# Side-chain changes in a minibinder against a DUF488 protein

The site on this DUF488 domain-containing protein from Agathobacter rectalis poses a mixed chemical problem. Aromatic and aliphatic side chains lie among lysines and an arginine, while an acidic tail carries hydrophobic residues of its own. A binder has to cover the nonpolar patches while accommodating the charges around them.

Target sequence: MALKEIKTGYFAKTKVYSDNGYRPYSISRITPKGCKCGEIKDLAPSWELLKGYKNGMITSGDYTSKYWQMLSSKDVEILLKEKLITLTPEEKGIVLLCYEKNPEDCHRSILASYCNQKFNMKIEEYDLQKDKNINKDEDKDEYEQIELDL

Starting binder, 93 residues: DDLFMEVFFEFIERQLQYFDEKDYEVFQKFLWNYKDDFDEVKDEEEFRRKAEEAFRNFEEKLRNFDPKDREKLRRAMRRFLNELLRAFREARQ

A model of the two together, with the target as the first chain:
């Protein structure tokens, strides 16, 4: 049996991942409508923790520490390996998804580091630049107001 | 090549900080209901017409939400539609 991979990614590219042989799983508490993916909610941070990080009430260091602590209280290796054994021979692996485009802004990078350190896994962000049909998003969404007559 | 989905996922991510979990789930599903309204839009004039229609429909449905949340939701919808328009214009290049 070929070894199955675990990647990280984000919801907006779910179709790219699945088209390339990676079964998608949300690791967020709320999976957006329209995302065709499974869920591993035990790997999601609490909403309060996520919101506190997003609104600046806690530091990125505090966020990382608290999320890491949550992971240490769970059977993370089992949760991930249970998904891997369900894959078809044609599937290359799974991809773990959250909202943020930049993995460094998201708990998925913390999860990857945790698993790589604790279980000697090779979890890394999906390399979108090597795959076809990748639309690179610019960081200029601070656009001018486009006035709709509303 | 699903313009709506690209804008939607990025937009919803930025909204997380403004909502409690339950409200966020309701809001993102509510916003998703407008996906089909923008299918096969040919030009900017048609886009603007559909956006205005979607906004009016959205405003009618705001009455189903807690009054204290209505202005936040209205602003979020207006911002979303503006981001869609910008993305539509950029895709036409």
């Amino acid at each position: 049996m070929a070894l199955k991979e675990i990647k990280t990614g984000y919801f907006a590219k779910t179709k790219v991942y699945s088209d390339n042989g990676y079964r998608p799983y949300s690791i967020s508490r709320i999976t957006p409508k329209g995302c065709k993916c499974g869920e591993i909610k035990d790997l999601a941070p609490s909403w309060e923790l996520l919101k506190g990080y997003k609104n600046g009430m806690i530091t990125s260091g505090d966020y990382t520490s608290k999320y890491w602590q949550m992971l240490s209280s769970k059977d993370v290796e089992i949760l991930l390996k249970e998904k891997l054994i369900t894959l078809t021979p044609e599937e290359k692996g799974i991809v773990l998804l959250c909202y943020e485009k930049n993995p460094e802004d998201c708990h998925r990078s913390i999860l990857a580091s945790y698993c790589n350190q604790k279980f000697n896994m090779k979890i890394e962000e999906y390399d979108l630049q090597k795959d076809k049909n990748i639309n690179k998003d610019e960081d200029k969404d601070e656009y001018e107001q486009i006035e709709l007559d509303l | 090549d699903d313009l709506f989905m690209e804008v939607f996922f990025e937009f919803i991510e930025r909204q997380l900080q403004y909502f409690d979990e339950k409200d966020y789930e309701v809001f993102q599903k509510f916003l998703w209901n407008y996906k089909d309204d923008f299918d096969e839009v040919k030009d900017e004039e048609e886009f603007r017409r559909k956006a205005e229609e979607a906004f009016r429909n959205f405003e009618e449905k705001l009455r189903n939400f807690d009054p204290k949340d209505r202005e936040k939701l209205r602003r979020a919808m207006r911002r979303f539609l503006n981001e869609l328009l910008r993305a539509f214009r950029e895709a036409r290049q």

All structures and binding outcomes here are predictions of interface quality, with no experiment behind them. Each variant is built from the best design so far, the incumbent, and compared with it. Changes always refer to the binder.

## 1. D20F and R79Y

Asp20, in the loop after helix 1, grazes the target's Trp47 and Lys51. Arg79, in helix 4, lies against the target's Tyr143 and hydrogen-bonds to it. Predicted binding after D20F and R79Y is much weaker. No reliable complex emerges, so the new contacts are unknown. Both changes trade a charge for a ring, and either could be responsible.

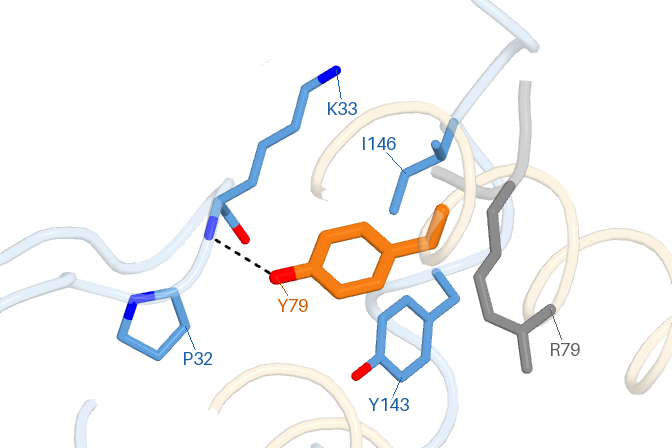
R79Y near the target's Pro32, Lys33, Tyr143 and Ile146, with the old side chain gray, the new one orange and target residues blue. In every panel, a dashed line is a polar contact in that particular model; the text follows the consensus of the predictions, so the two can differ.

## 2. L16Y and Y24I

Leu16, in the same loop, rests on the target's Trp47 and Leu50, while Tyr24 in helix 2 meets its Ile30, Trp47 and Tyr99. With L16Y and Y24I, the modelled interface is a large regression from the incumbent. The binder cannot be placed with confidence. Enlarging one side chain and shrinking the other may spoil their joint fit around the target's Trp47.

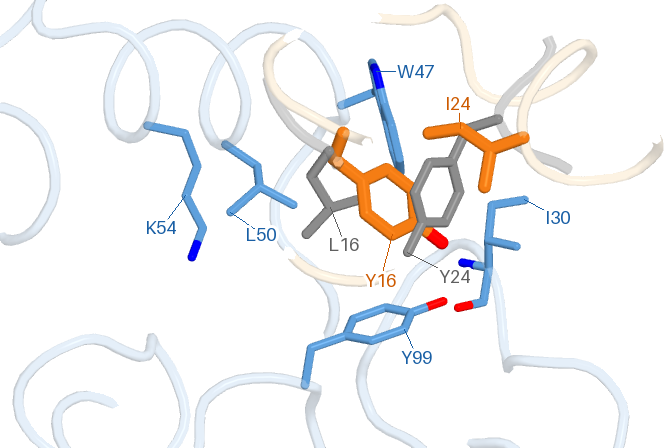
L16Y and Y24I laid onto the earlier design's pose, with the target's Ile30, Trp47, Leu50, Lys54 and Tyr99.

## 3. L81F

Leu81, in helix 4, only brushes Leu148 and Leu150 of the target's tail. Should the binder carry L81F, its affinity is expected to hold roughly steady. Phe81 finds no lasting contact, and the binder's Arg48 and Glu52 lose their packing with those leucines. The position appears peripheral, and the starting design remains the incumbent.

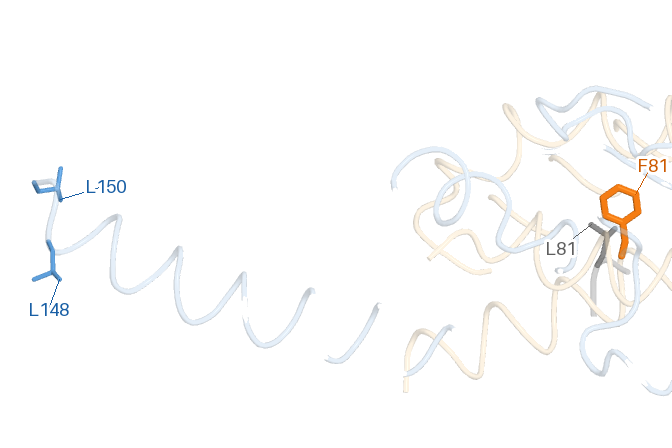
L81F with the target's Leu148 and Leu150.

## 4. F9M and Y24W

Phe9, in helix 1, sits against the target's Phe11, Ala12 and Pro32, and Tyr24 against its Ile30, Trp47 and Tyr99. Together, F9M and Y24W seem to hurt predicted binding badly. The model offers no dependable arrangement. Methionine lacks a flat face for the target's rings and tryptophan may be too bulky, but the two effects cannot be separated.

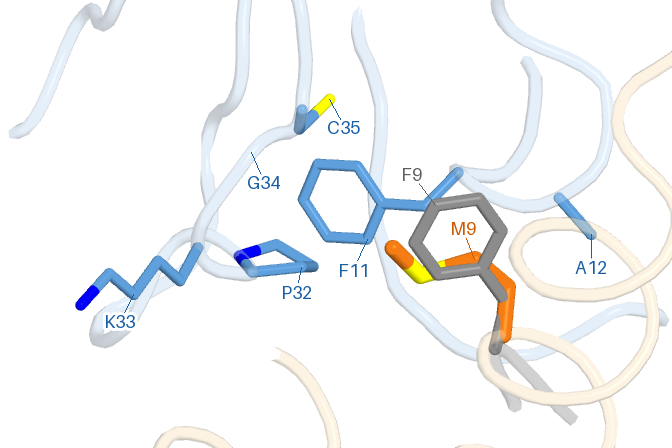
F9M with the target's Phe11, Ala12, Pro32, Lys33, Gly34 and Cys35.

## 5. E13F and Y24F

Glu13, in helix 1, forms a salt bridge with the target's Lys54 and touches its Tyr99 and the like-charged Glu100. Tyr24 retains its original contacts. Computed binding after E13F and Y24F is about the same. Phe13 lies against all three former neighbors, while Phe24 keeps the target's Ile30 and Trp47 but loses Tyr99. Relief from repulsion may offset the lost salt bridge. Neither change is kept.

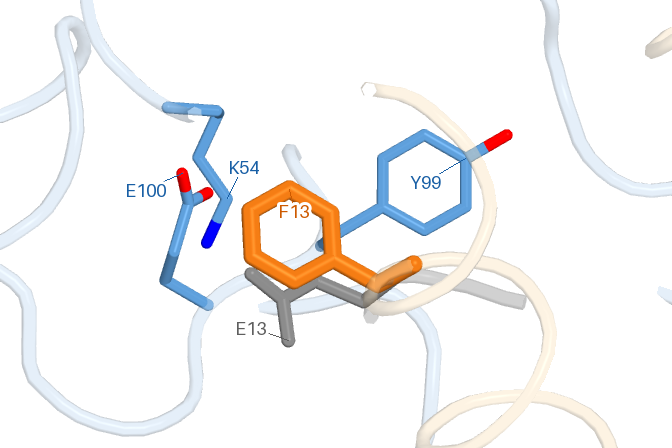
E13F with the target's Lys54, Tyr99 and Glu100.

## 6. Q28R and R79K

Gln28, in helix 2, contacts the target's Pro32 and hydrogen-bonds to the backbone of its Lys33. Arg79 bonds to the target's Tyr143. The variant with Q28R and R79K is predicted to fall far behind the incumbent. Its position on the target is unresolved. Arg28 would bring positive charge close to the target's Lys33, and Lys79 may not reproduce arginine's hydrogen bond, though both explanations are conjecture.

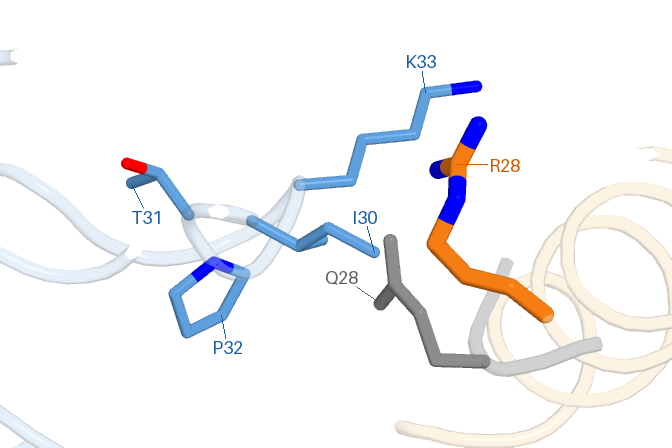
Q28R with the target's Ile30, Thr31, Pro32 and Lys33.

## 7. Y24W and R48E

Tyr24 spans the target's Ile30, Trp47 and Tyr99. Arg48, in helix 3, hydrogen-bonds to the backbone of the target's Glu147 and touches its Leu148. With Y24W and R48E, expected affinity falls sharply. No credible binding geometry results. Both variants containing Trp24 fare badly, which suggests limited room, but Glu48 also puts a negative charge beside an acidic tail.

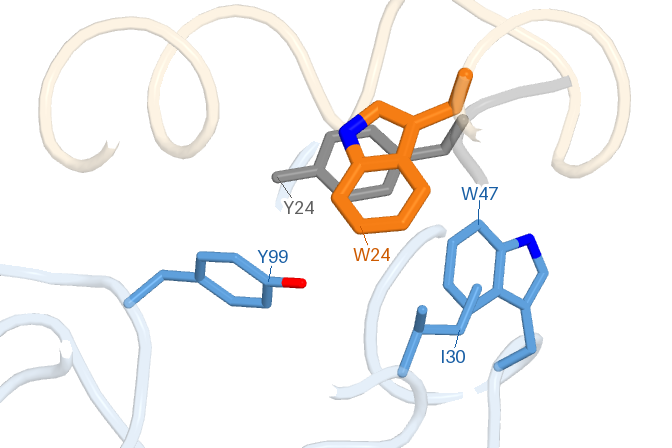
Y24W with the target's Ile30, Trp47 and Tyr99.

## 8. I12L

Ile12, in helix 1, leans on the target's Tyr99. I12L seems to help predicted binding. Leu12 keeps that contact, and the binder's Tyr24 gains a hydrogen bond to the same tyrosine. Leucine branches farther from the backbone and suits a helix better than isoleucine, which may let this region settle more snugly. The variant becomes the incumbent.

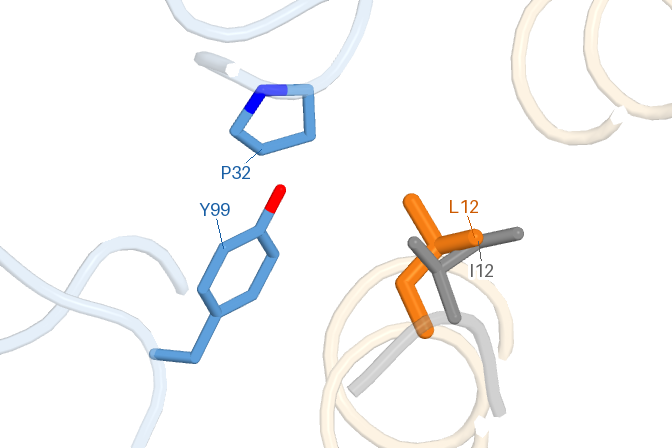
I12L with the target's Pro32 and Tyr99.

## 9. M5Q and E13K

Met5, in helix 1, covers the target's Gly34, and Glu13 lies between its Lys54 and Glu100. Modelled binding after M5Q and E13K is essentially unchanged. Gln5 hardly reaches the glycine, and Lys13 touches the target's Tyr99 and Glu100 without a salt bridge. The binder's Gln17 and Tyr24 lose packing with the target's Asn55 and Tyr99, respectively. Reversing the charge may just exchange one unfavorable neighbor for another. The incumbent stands.

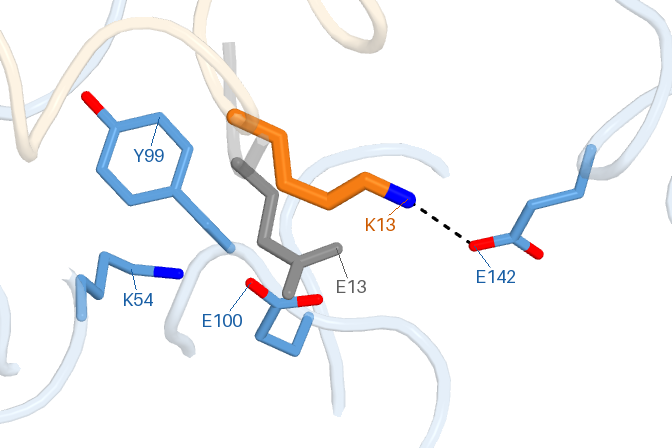
E13K with the target's Lys54, Tyr99, Glu100 and Glu142.

## 10. F8W and E21D

Phe8, in helix 1, skims the target's Pro32 and Lys33. Glu21, in helix 2, forms a salt bridge with its Arg29 and lies along Ile30 and Trp47. F8W with E21D marks a severe predicted setback from the incumbent. No trustworthy complex is obtained. Aspartate keeps the charge but may be too short for these contacts, or the larger Trp8 may crowd its surroundings.

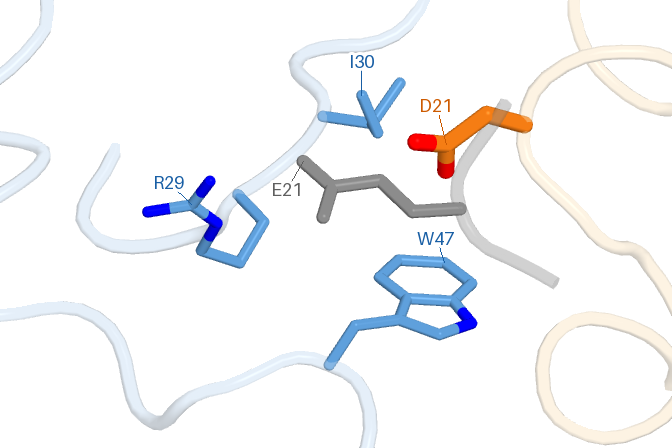
E21D laid onto the earlier design's pose, with the target's Arg29, Ile30 and Trp47.

## 11. L81I and L85F

In helix 4, Leu81 lies at the fringe of the target's Leu148 and Leu150, while Leu85 contacts its Glu147 and Leu148. Should the binder carry L81I and L85F, its computed affinity stays about level. Ile81 remains marginal, Phe85 meets the target's Ile146 and Leu148, and the binder's Asn82 loses its packing with Leu148. Contacts seem to be redistributed without net benefit, and neither change is retained.

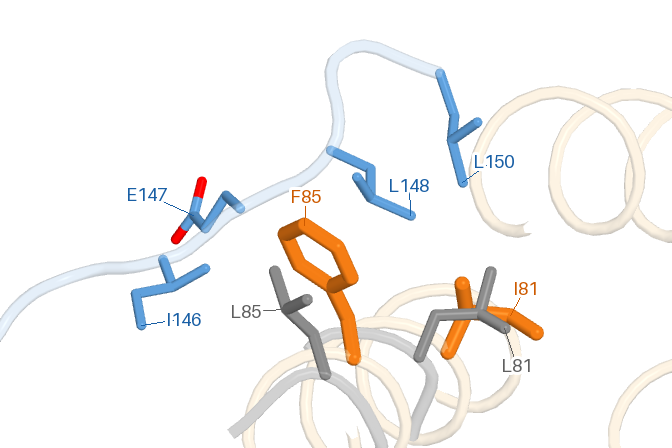
L85F and L81I with the target's Ile146, Glu147, Leu148 and Leu150.

## 12. F9P and L81E

Phe9 nestles among the target's Phe11, Ala12, Pro32 and Cys35, and Leu81 borders the tail leucines. F9P with L81E appears to hurt modelled binding. The binder shifts, Pro9 retains only the target's Phe11, and Glu81 has no persistent partner. The binder's Gln28 gains contacts with the target's Thr31 and Lys33, but its Arg48, Phe55 and Asn82 each lose an interaction with the tail. Proline removes the ring and probably distorts helix 1, while the acidic tail may repel Glu81.

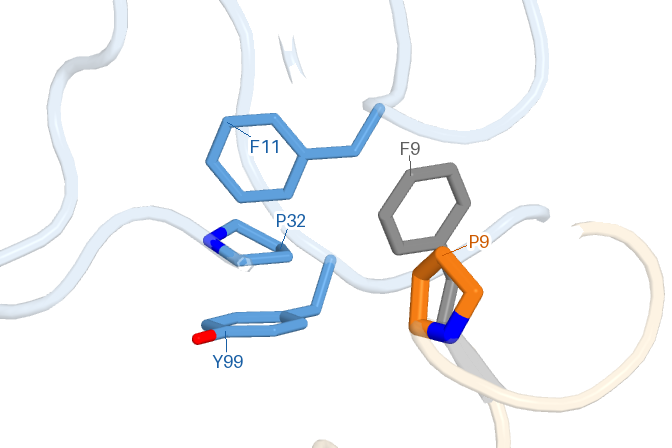
F9P, with the old binder laid onto the new pose, beside the target's Phe11, Pro32 and Tyr99.

## 13. Y24F and W32Y

Tyr24 touches the target's Ile30, Trp47 and Tyr99, now with a hydrogen bond to the last. Trp32, also in helix 2, covers the target's Lys33 and Gly34. Predicted binding after Y24F and W32Y is stronger. Both new rings keep the same neighbors, and the binder's Phe19 gains a backbone hydrogen bond to the target's Lys51. The hydroxyl at position 24 thus appears dispensable. Slightly smaller rings may fit better, although neither change is tested alone. Both enter the incumbent.

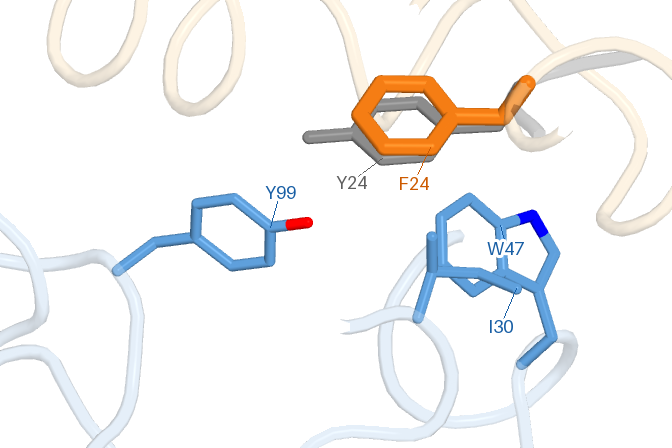
Y24F with the target's Ile30, Trp47 and Tyr99.

## 14. E13A and Y18L

Glu13 still pairs with the target's Lys54 while sitting near its Glu100. Tyr18, in the following loop, makes glancing contact with the target's Lys51. E13A with Y18L is a predicted improvement on the incumbent. Ala13 touches only the target's Tyr99, and Leu18 stays marginal. The binder's Gln17 gains a backbone hydrogen bond to the target's Asn55, while Phe19 loses its bond to Lys51.

Alanine favors helices and removes the repulsion without adding bulk or a new charge, which might distinguish it from phenylalanine and lysine here. Leu18 could also contribute by adjusting the loop. Both changes are carried forward.

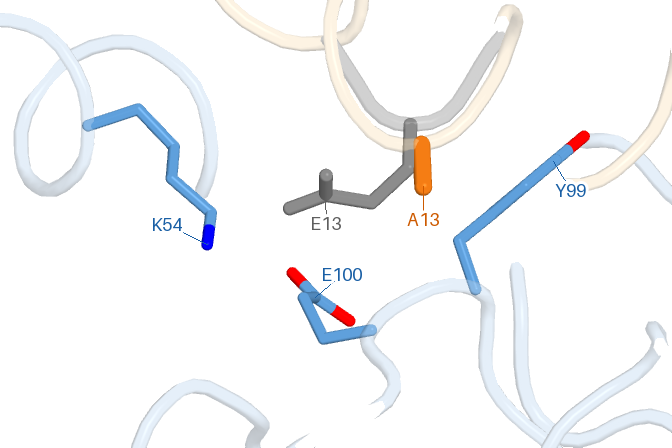
E13A with the target's Lys54, Tyr99 and Glu100.

## 15. E25V and L81F

Glu25, in helix 2, rests against the target's Ile30, and Leu81 grazes the tail leucines. With E25V and L81F, affinity is expected to fall. Val25 keeps its contact, but the binder's Gln28 loses the target's Ile30, and Phe81 only skims Leu148. The binder's Glu21 approaches the target's like-charged Glu48, although the binder's Arg48 regains its bond to the target's Glu147 backbone. L81F alone is neutral in the starting design, so suspicion leans toward valine, a poor helix former. The incumbent is retained.

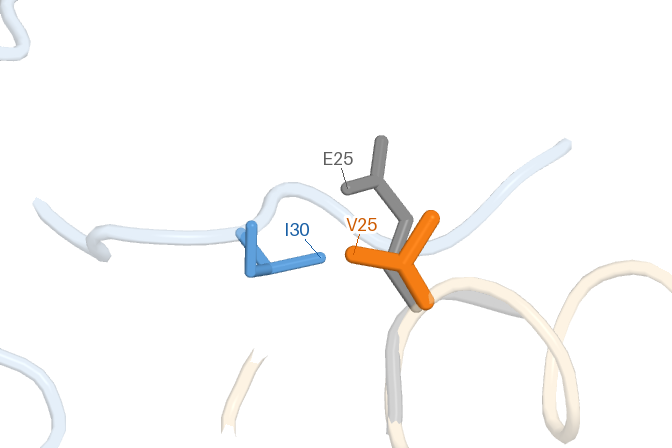
E25V with the target's Ile30.

## 16. A51L and L81F

Ala51, in helix 3, and Leu81 both lie just within reach of the target's Leu148 and Leu150. A51L with L81F seems to weaken computed binding. Leu51 now contacts the target's Leu148, but the binder's Arg48 loses that contact and Phe81 remains marginal. Two larger side chains may crowd the space that receives the tail. Neither is kept.

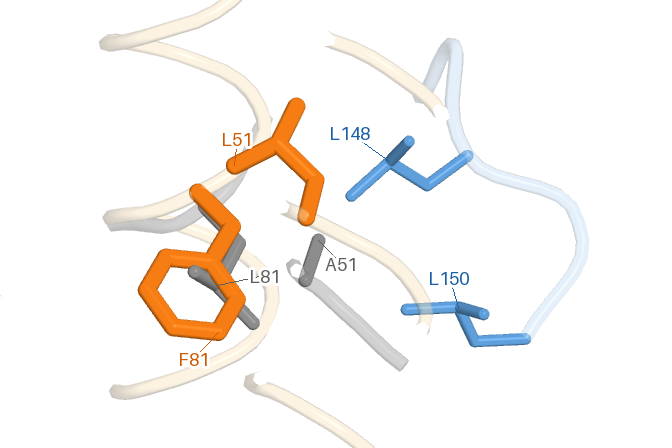
A51L and L81F with the target's Leu148 and Leu150.

## 17. L16V and N82D

Leu16 reaches the target's Trp47, Leu50 and Tyr99. Asn82, in helix 4, touches its Ile146 and Leu148 and hydrogen-bonds to the Leu148 backbone. Modelled binding after L16V and N82D is weaker. Val16 reaches only the target's Trp47, Asp82 holds no stable contact, and the binder's Gln17 loses its interactions with the target's Asn55. Valine is probably too short, while aspartate lacks the amide donor and brings negative charge toward the acidic tail. The incumbent stands.

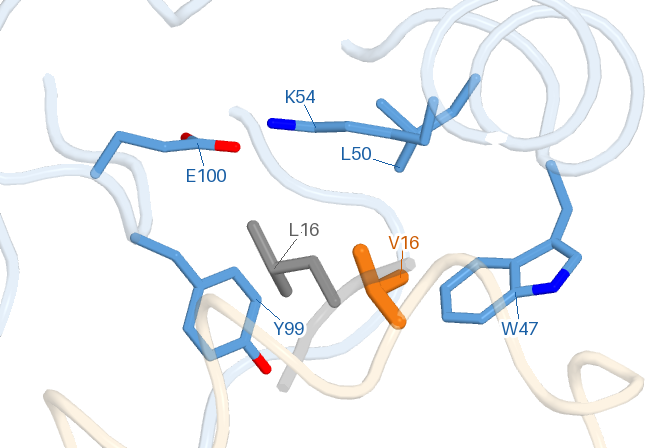
L16V with the target's Trp47, Leu50, Lys54, Tyr99 and Glu100.

## The resulting design

The best design is variant 14, which carries I12L, E13A, Y18L, Y24F and W32Y. Its interface is modelled with confidence, and its predicted binding is far better than that of the start.

Final binder: DDLFMEVFFEFLARQLQLFDEKDFEVFQKFLYNYKDDFDEVKDEEEFRRKAEEAFRNFEEKLRNFDPKDREKLRRAMRRFLNELLRAFREARQ

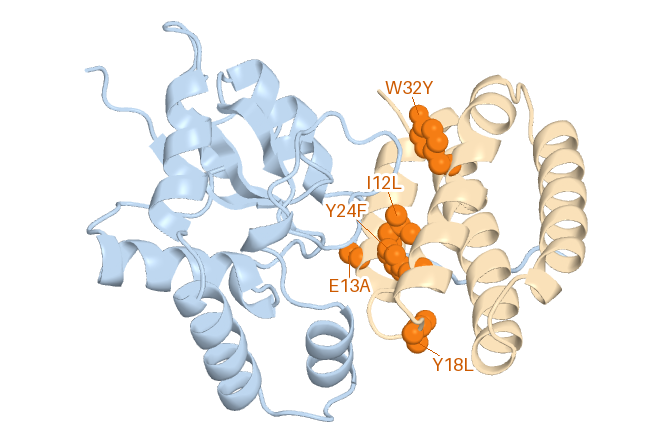
The final complex, with the target pale blue, the binder pale orange and side chains that differ from the start as orange spheres.

## What the predictions favor at this site

The predictions favor closely sized nonpolar side chains over the target's Ile30, Trp47, Leu50 and Tyr99: leucine at binder positions 12 and 16, alanine at 13 and a six-membered ring at 24. The binder's Phe9 covers the target's Phe11, Ala12, Pro32 and Cys35, and its Tyr32 covers Lys33 and Gly34. Only Leu12 has its benefit shown in isolation.

Polar contacts border this core. The binder's Glu21 and Asp20 pair with the target's Arg29 and Lys51, while its Gln28 and Asn82 bond to the backbone of the target's Lys33 and Leu148. The binder's Arg48, Glu52, Phe55, Leu85 and Arg89 line the tail's hydrophobic residues, where added bulk brings no predicted gain.

The predictions disfavor variants that remove the ring at position 9, put tryptophan or isoleucine at 24, resize Leu16, shorten Glu21, replace Gln28 or Arg79, or add acidic residues facing the tail. These warnings all come from paired changes, so each is provisional for any single position.